Client: The target is a Rieske domain-containing protein from Bacillales.

Target sequence: MQEVVCQKDDLQPGEMMESTFGRHSIVVCRSSNGEYYAFMNRCIHQGAPLSKGKLCGAPEPTDNVGEYNFVKEGDILRCPWHGREFDITNKGCMLANEKLKLKDFKVMVEEDNVIVYK

Starting minibinder: SIKVLVKLRRGRVRVLALRSEEEGEIIYAALVLFKEGGIKRSPYIELEIGEDNDEEVRRRLREMRVSEDLINEIAKVVKELVKELEEVIKAAQ

This is the structural model for those sequences.
Amino acid sequence: MQEVVCQKDDLQPGEMMESTFGRHSIVVCRSSNGEYYAFMNRCIHQGAPLSKGKLCGAPEPTDNVGEYNFVKEGDILRCPWHGREFDITNKGCMLANEKLKLKDFKVMVEEDNVIVYK
Amino acid sequence: SIKVLVKLRRGRVRVLALRSEEEGEIIYAALVLFKEGGIKRSPYIELEIGEDNDEEVRRRLREMRVSEDLINEIAKVVKELVKELEEVIKAAQ
Repeated sequence: MQEVVCQKDDLQPGEMMESTFGRHSIVVCRSSNGEYYAFMNRCIHQGAPLSKGKLCGAPEPTDNVGEYNFVKEGDILRCPWHGREFDITNKGCMLANEKLKLKDFKVMVEEDNVIVYK
Repeated sequence: SIKVLVKLRRGRVRVLALRSEEEGEIIYAALVLFKEGGIKRSPYIELEIGEDNDEEVRRRLREMRVSEDLINEIAKVVKELVKELEEVIKAAQ
């Protein structure tokens, strides 16, 4: 199964939108480097709608006391209910535990269309 | 892969005729882009040419919790574009 879920200029890098795939609500994300990703629009535990969350960055690990650098700005999907964070460029894996991840879908851009595959 | 055969647009609504090489048939769909409650949304609603799609379009938009006023606006434009698509299909025969 494959469906057009949006067109490429419907999203800017660092944006996301709610769309559909079959009967499912999905979130379509465009990473900071312009690539497209799609996930089931529900957080892994209680089903929070991820599209109501935020694409943000992650604090960089550092040896410096009190210093925080944010990296991967626009590449981290943060759940609106519990603040769990998932790396959209790494198959939706949770930052705190890589064994937990979002349901992801294969995404391709063909002509001007963003297409999701089962 | 999917190939776009026809694309019609009016405002926030696009009506598409698509061919899937894997399935071998033509699929018709409405792709609607809007923002509501701070959330950008792009529902994809499959259409059946030769049928009355109004109930299904409205039902799918209600499932996404789209406001009734916006549903009414979108459904009207979908009807108009479906009629235009039917004319394009007929002219291609």

Consultant: All structures and binding outcomes here are computed predictions, not laboratory measurements.

Client: What does mutating the binder's methionine 64 to phenylalanine, in its first helix, do?

Consultant: It is predicted to impair binding. Met64 rests against target Thr20, but the variant cannot be placed reliably on the target, so contacts offer no explanation. The starting design stays.

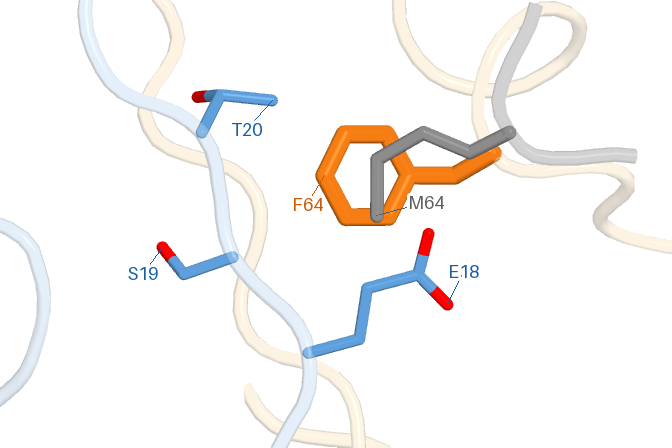
Methionine 64 to phenylalanine near target Glu18, Ser19 and Thr20, with the old side chain gray, the new one orange and target residues blue. Dashes in these pictures mark polar contacts in a single prediction; the description keeps to bonds found in a majority of the models.

Client: How about valine 4 to isoleucine in the first strand, with tyrosine 44 to methionine in the fourth?

Consultant: Predicted binding is greatly improved, and both carry forward. Binder position 4 only grazes the target before and after. Met44, like the tyrosine, lies against target Glu3 and Val4 and hydrogen-bonds through its backbone to target Thr20. Binder Leu16, Leu31 and Leu33 gain contacts with target Gln7, Val4 and Cys6, respectively, while binder Ile2 loses some. Flexible methionine may let the sheet settle better, but this variant cannot separate the mutations.

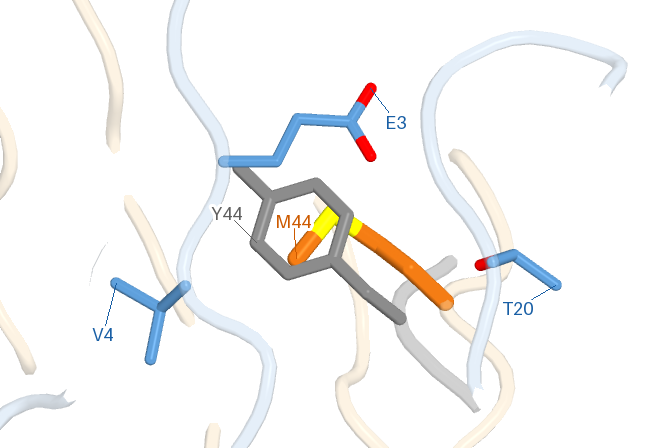
Tyrosine 44 to methionine beside target Glu3, Val4 and Thr20.

Client: And methionine 64 to phenylalanine on this new background?

Consultant: Here it is expected to enhance affinity, and it is kept. Met64 now only brushes target Thr20, whereas the broad ring covers target Glu18, Ser19 and Thr20. Binder Arg60 also gains a hydrogen bond to target Gly22's backbone, and binder Glu63 a salt bridge with target Arg23. A mutation's effect can reverse with its surroundings.

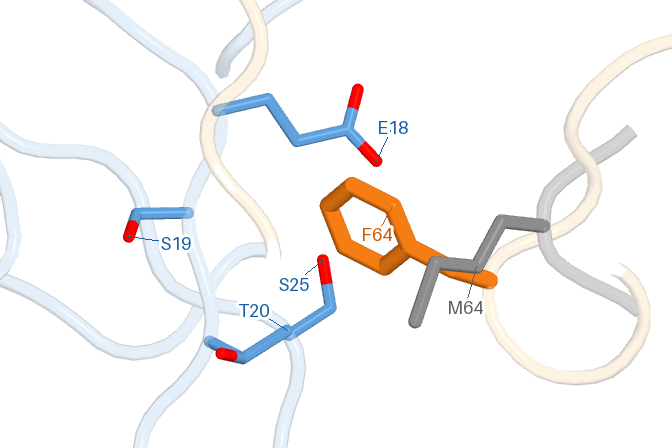
Methionine 64 to phenylalanine with target Glu18, Ser19, Thr20 and Ser25.

Client: What about alanine 91 to lysine, in the second helix?

Consultant: Predicted binding is sharply reduced, so alanine stays. Ala91 has no lasting contact with the target, and the variant's placement is uncertain, leaving the loss unexplained.

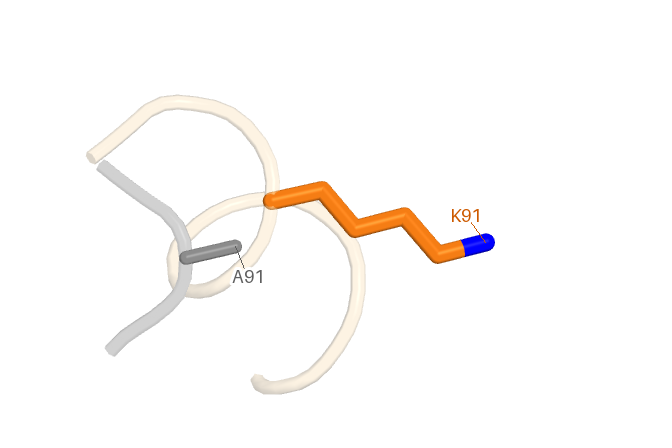
Alanine 91 to lysine, with no target residue near enough to show.

Client: Suppose we return methionine 44 to tyrosine?

Consultant: That is predicted to impair binding severely, and Met44 remains. Methionine sits against target Val4, while tyrosine yields no dependable bound arrangement. With binder Ile4 still present, this isolates methionine's value. Perhaps the rigid ring fits poorly here.

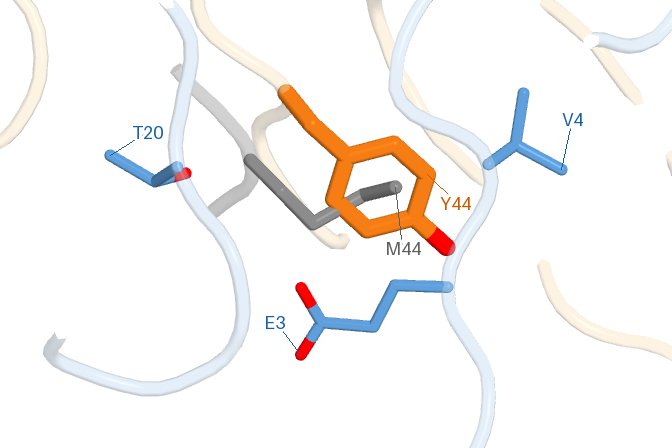
Methionine 44 to tyrosine near target Glu3, Val4 and Thr20.

Client: And leucine 18 to aspartate with leucine 31 to methionine, in the second and third strands?

Consultant: The pair is expected to reduce affinity greatly and is dropped. Leu18 nestles against target Val4, which aspartate hardly reaches. Met31 keeps leucine's contacts with target Val4 and Val5 and adds Cys6, which binder Leu33 loses. A charge beside a hydrophobic patch is a plausible cause, though neither mutation is tested alone.

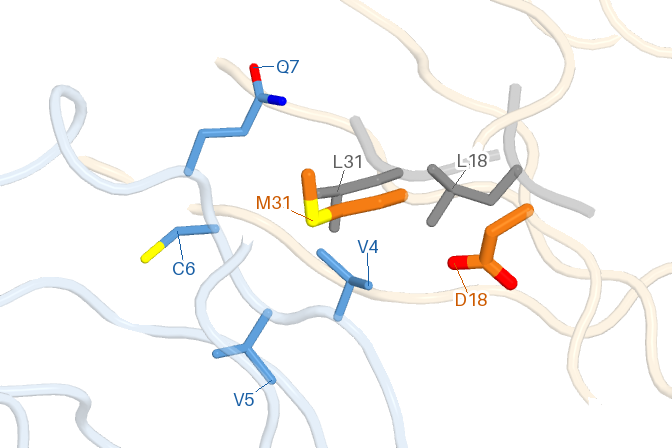
Leucine 18 to aspartate and leucine 31 to methionine with target Val4, Val5, Cys6 and Gln7.

Client: What happens with arginine 41 to threonine in the fourth strand, plus arginine 60 to methionine in the first helix?

Consultant: Predicted binding is much reduced, so both arginines stay. Arg41 forms a salt bridge with target Glu18, and Arg60 hydrogen-bonds to target Gly22's backbone. Losing either might matter, but the variant has no trustworthy modelled position.

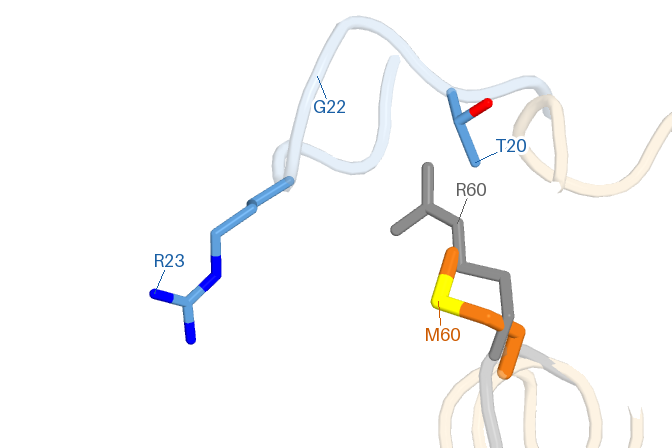
Arginine 60 to methionine, overlaid on the earlier design's pose, near target Thr20, Gly22 and Arg23.

Client: Does proline 43 to isoleucine, in the fourth strand, change anything?

Consultant: It is predicted to improve binding and joins the best design so far. Proline only skims target Thr20, while isoleucine packs against it. Binder Arg14 gains a hydrogen bond to target Gln7, although binder Glu63 loses its salt bridge. Isoleucine also generally suits strands better than proline, which may contribute.

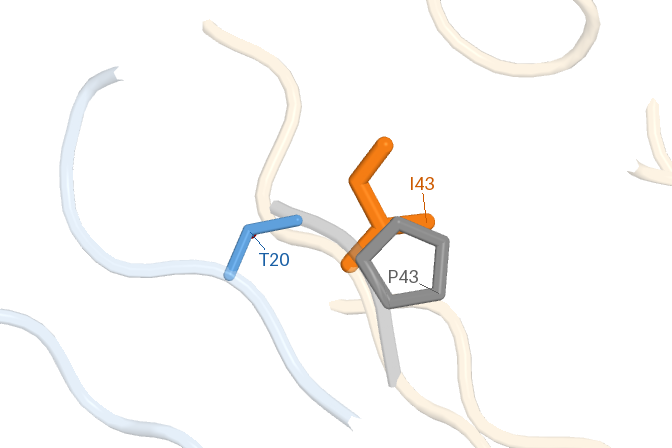
Proline 43 to isoleucine beside target Thr20.

Client: How does arginine 14 to glutamate, in the second strand, fare?

Consultant: It is expected to reduce affinity substantially and is discarded. Arg14 hydrogen-bonds to target Gln7 and forms a salt bridge with target Asp10. Glutamate loses both and puts a negative charge near that aspartate, probably causing repulsion.

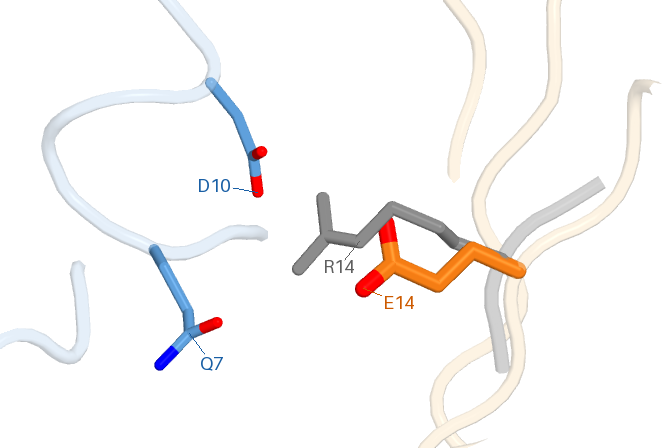
Arginine 14 to glutamate with target Gln7 and Asp10.

Client: What of arginine 14 to isoleucine, together with isoleucine 2 to arginine in the first strand?

Consultant: Predicted binding is strongly reduced, and neither is kept. Ile14 touches target Gln7 but lacks the hydrogen bond and salt bridge. Binder position 2 moves from target Val4 to Gln2, and binder Leu16 and Leu18 lose their packing. This fits a need for Arg14, though Arg2 could share the blame.

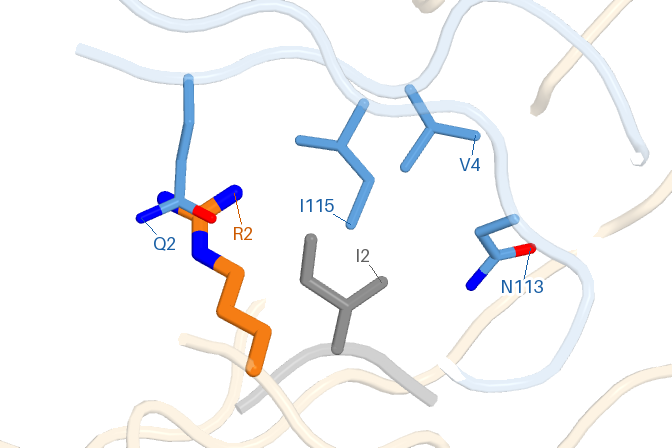
Isoleucine 2 to arginine near target Gln2, Val4, Asn113 and Ile115.

Client: What if we now revert phenylalanine 64 to methionine?

Consultant: Predicted binding is essentially unchanged, and Phe64 stays. Methionine gives up the ring's packing and merely grazes target Thr20, but binder Ile2 and Leu31 pick up target Ile115 and Cys6, respectively. These may compensate; the ring's advantage appears to depend on background.

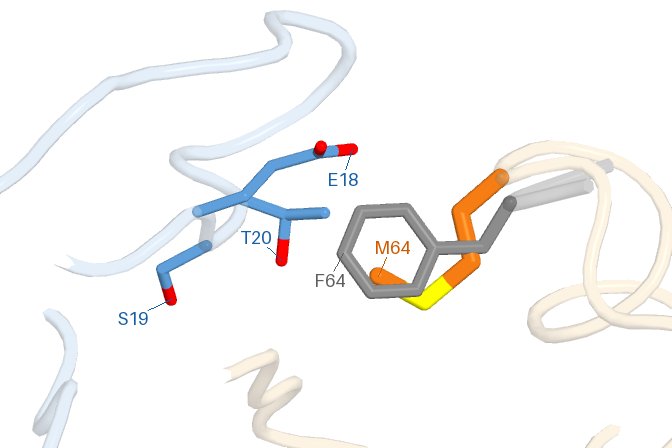
Phenylalanine 64 to methionine beside target Glu18, Ser19 and Thr20.

Client: And serine 42 to asparagine, in the fourth strand?

Consultant: This variant is predicted to impair binding, so serine remains. Ser42 hydrogen-bonds to target Ser19 and the backbones of target Val5 and Glu18. Asparagine keeps most of this and adds contacts with target Cys6 and Thr20, but loses the side-chain bond to Ser19. Binder Ile2 and Leu18 also leave target Val4, suggesting that the larger residue shifts the sheet.

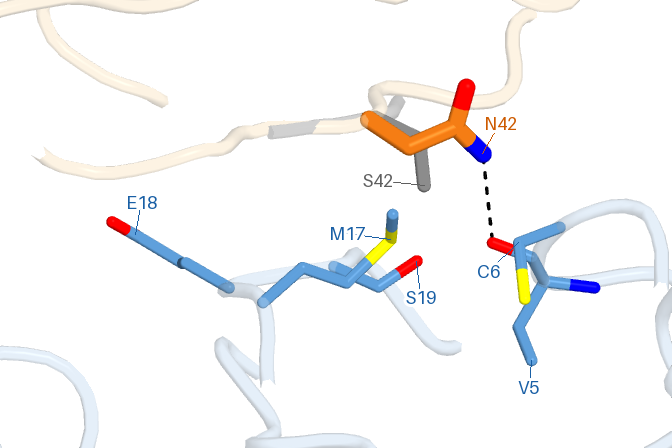
Serine 42 to asparagine among target Val5, Cys6, Met17, Glu18 and Ser19.

Client: How about leucine 33 to methionine, in the third strand?

Consultant: It is expected to reduce affinity and is left out. Methionine retains leucine's contact with target Cys6 and also reaches Asp10. However, binder Ile2 and Leu18 lose target Val4, and binder Leu16 loses target Gln7, which may outweigh the gains.

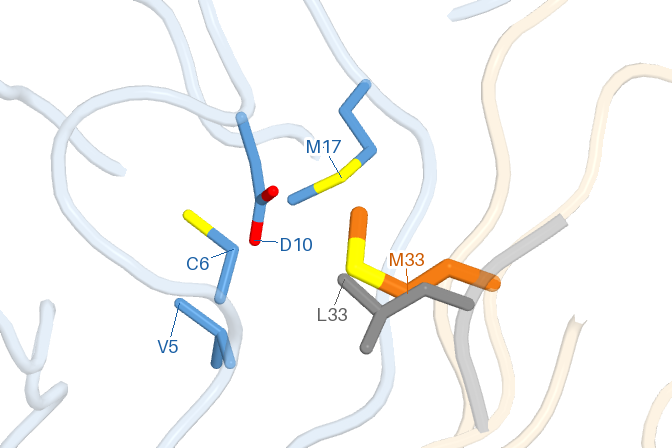
Leucine 33 to methionine near target Val5, Cys6, Asp10 and Met17.

Client: What does arginine 41 to alanine do?

Consultant: Predicted binding is reduced, so Arg41 stays. Alanine still touches target Glu18 but cannot form the salt bridge, and binder Ile43 slips off target Thr20. The charge pairing probably helps anchor this strand.

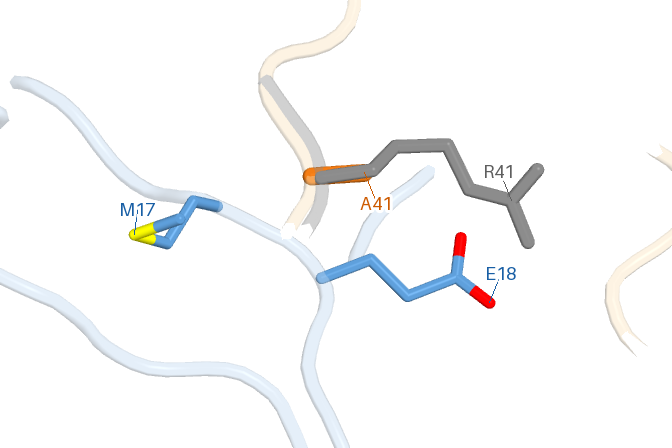
Arginine 41 to alanine beside target Met17 and Glu18.

Client: And glutamate 22 to lysine, in the second strand?

Consultant: Expected affinity is about the same, and glutamate is retained. Glu22 brushes target Gln2, and lysine just as lightly meets target Met1. Binder Glu63 regains its salt bridge with target Arg23, without evident benefit. Position 22 seems too peripheral for charge to matter.

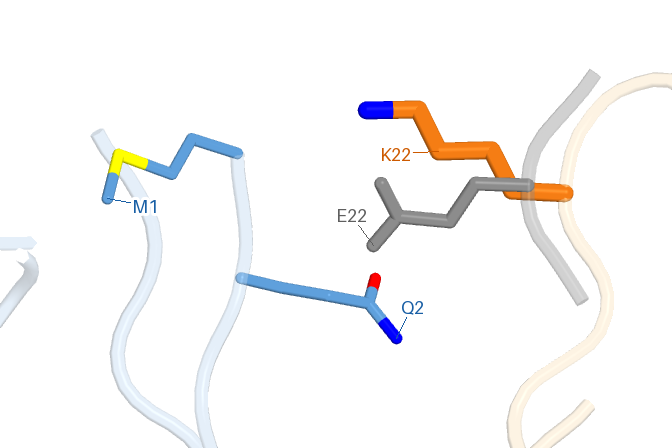
Glutamate 22 to lysine near target Met1 and Gln2.

Client: What about isoleucine 39 to leucine, in the fourth strand, with phenylalanine 64 to tyrosine?

Consultant: Predicted binding is practically unchanged, so neither is adopted. Position 39 trades target Lys52 for Glu18 and Ser51. Tyr64 keeps the ring's packing and adds hydrogen bonds to the backbone of target Glu18 and Ser19, which may only repay the cost of displacing water.

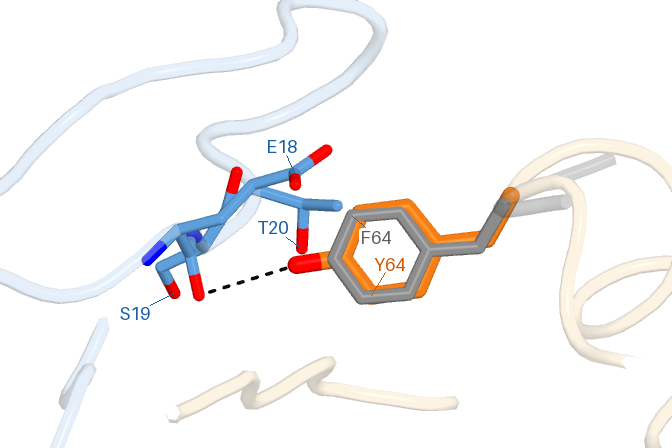
Phenylalanine 64 to tyrosine with target Glu18, Ser19 and Thr20.

Client: Which design is best overall?

Consultant: The one combining valine 4 to isoleucine, proline 43 to isoleucine, tyrosine 44 to methionine and methionine 64 to phenylalanine. Its predicted binding is greatly improved over the start, with a confidently modelled interface.

Final sequence: SIKILVKLRRGRVRVLALRSEEEGEIIYAALVLFKEGGIKRSIMIELEIGEDNDEEVRRRLREFRVSEDLINEIAKVVKELVKELEEVIKAAQ

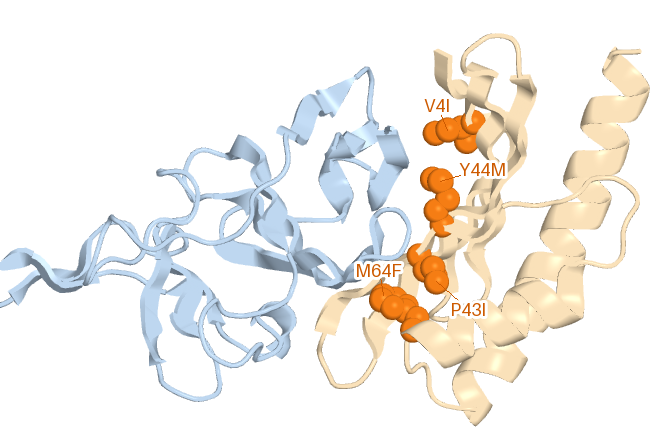
The final complex, with the target pale blue, the binder pale orange and side chains that differ from the start as orange spheres.

Client: So what does this target want from a binder?

Consultant: The predictions favor a strand that pairs with target Glu18's backbone through binder Lys40 and a small, polar Ser42, followed by isoleucine at 43 against target Thr20 and flexible methionine at 44. Binder Ile2, Leu18, Leu31, Leu33 and Met44 supply hydrophobic cover for target Val4 to Cys6. Positive binder residues Arg14, Lys40 and Arg41 meet target Asp10, Glu15 and Glu18, respectively, though Lys40 is never varied. A ring at binder position 64 helps only in some backgrounds.

In the binder, the predictions disfavor tyrosine at 44, glutamate at 14, alanine at 41, asparagine at 42, methionine at 33, lysine at 91 and probably aspartate at 18. They also argue against adding contacts at the expense of the packing around target Val4.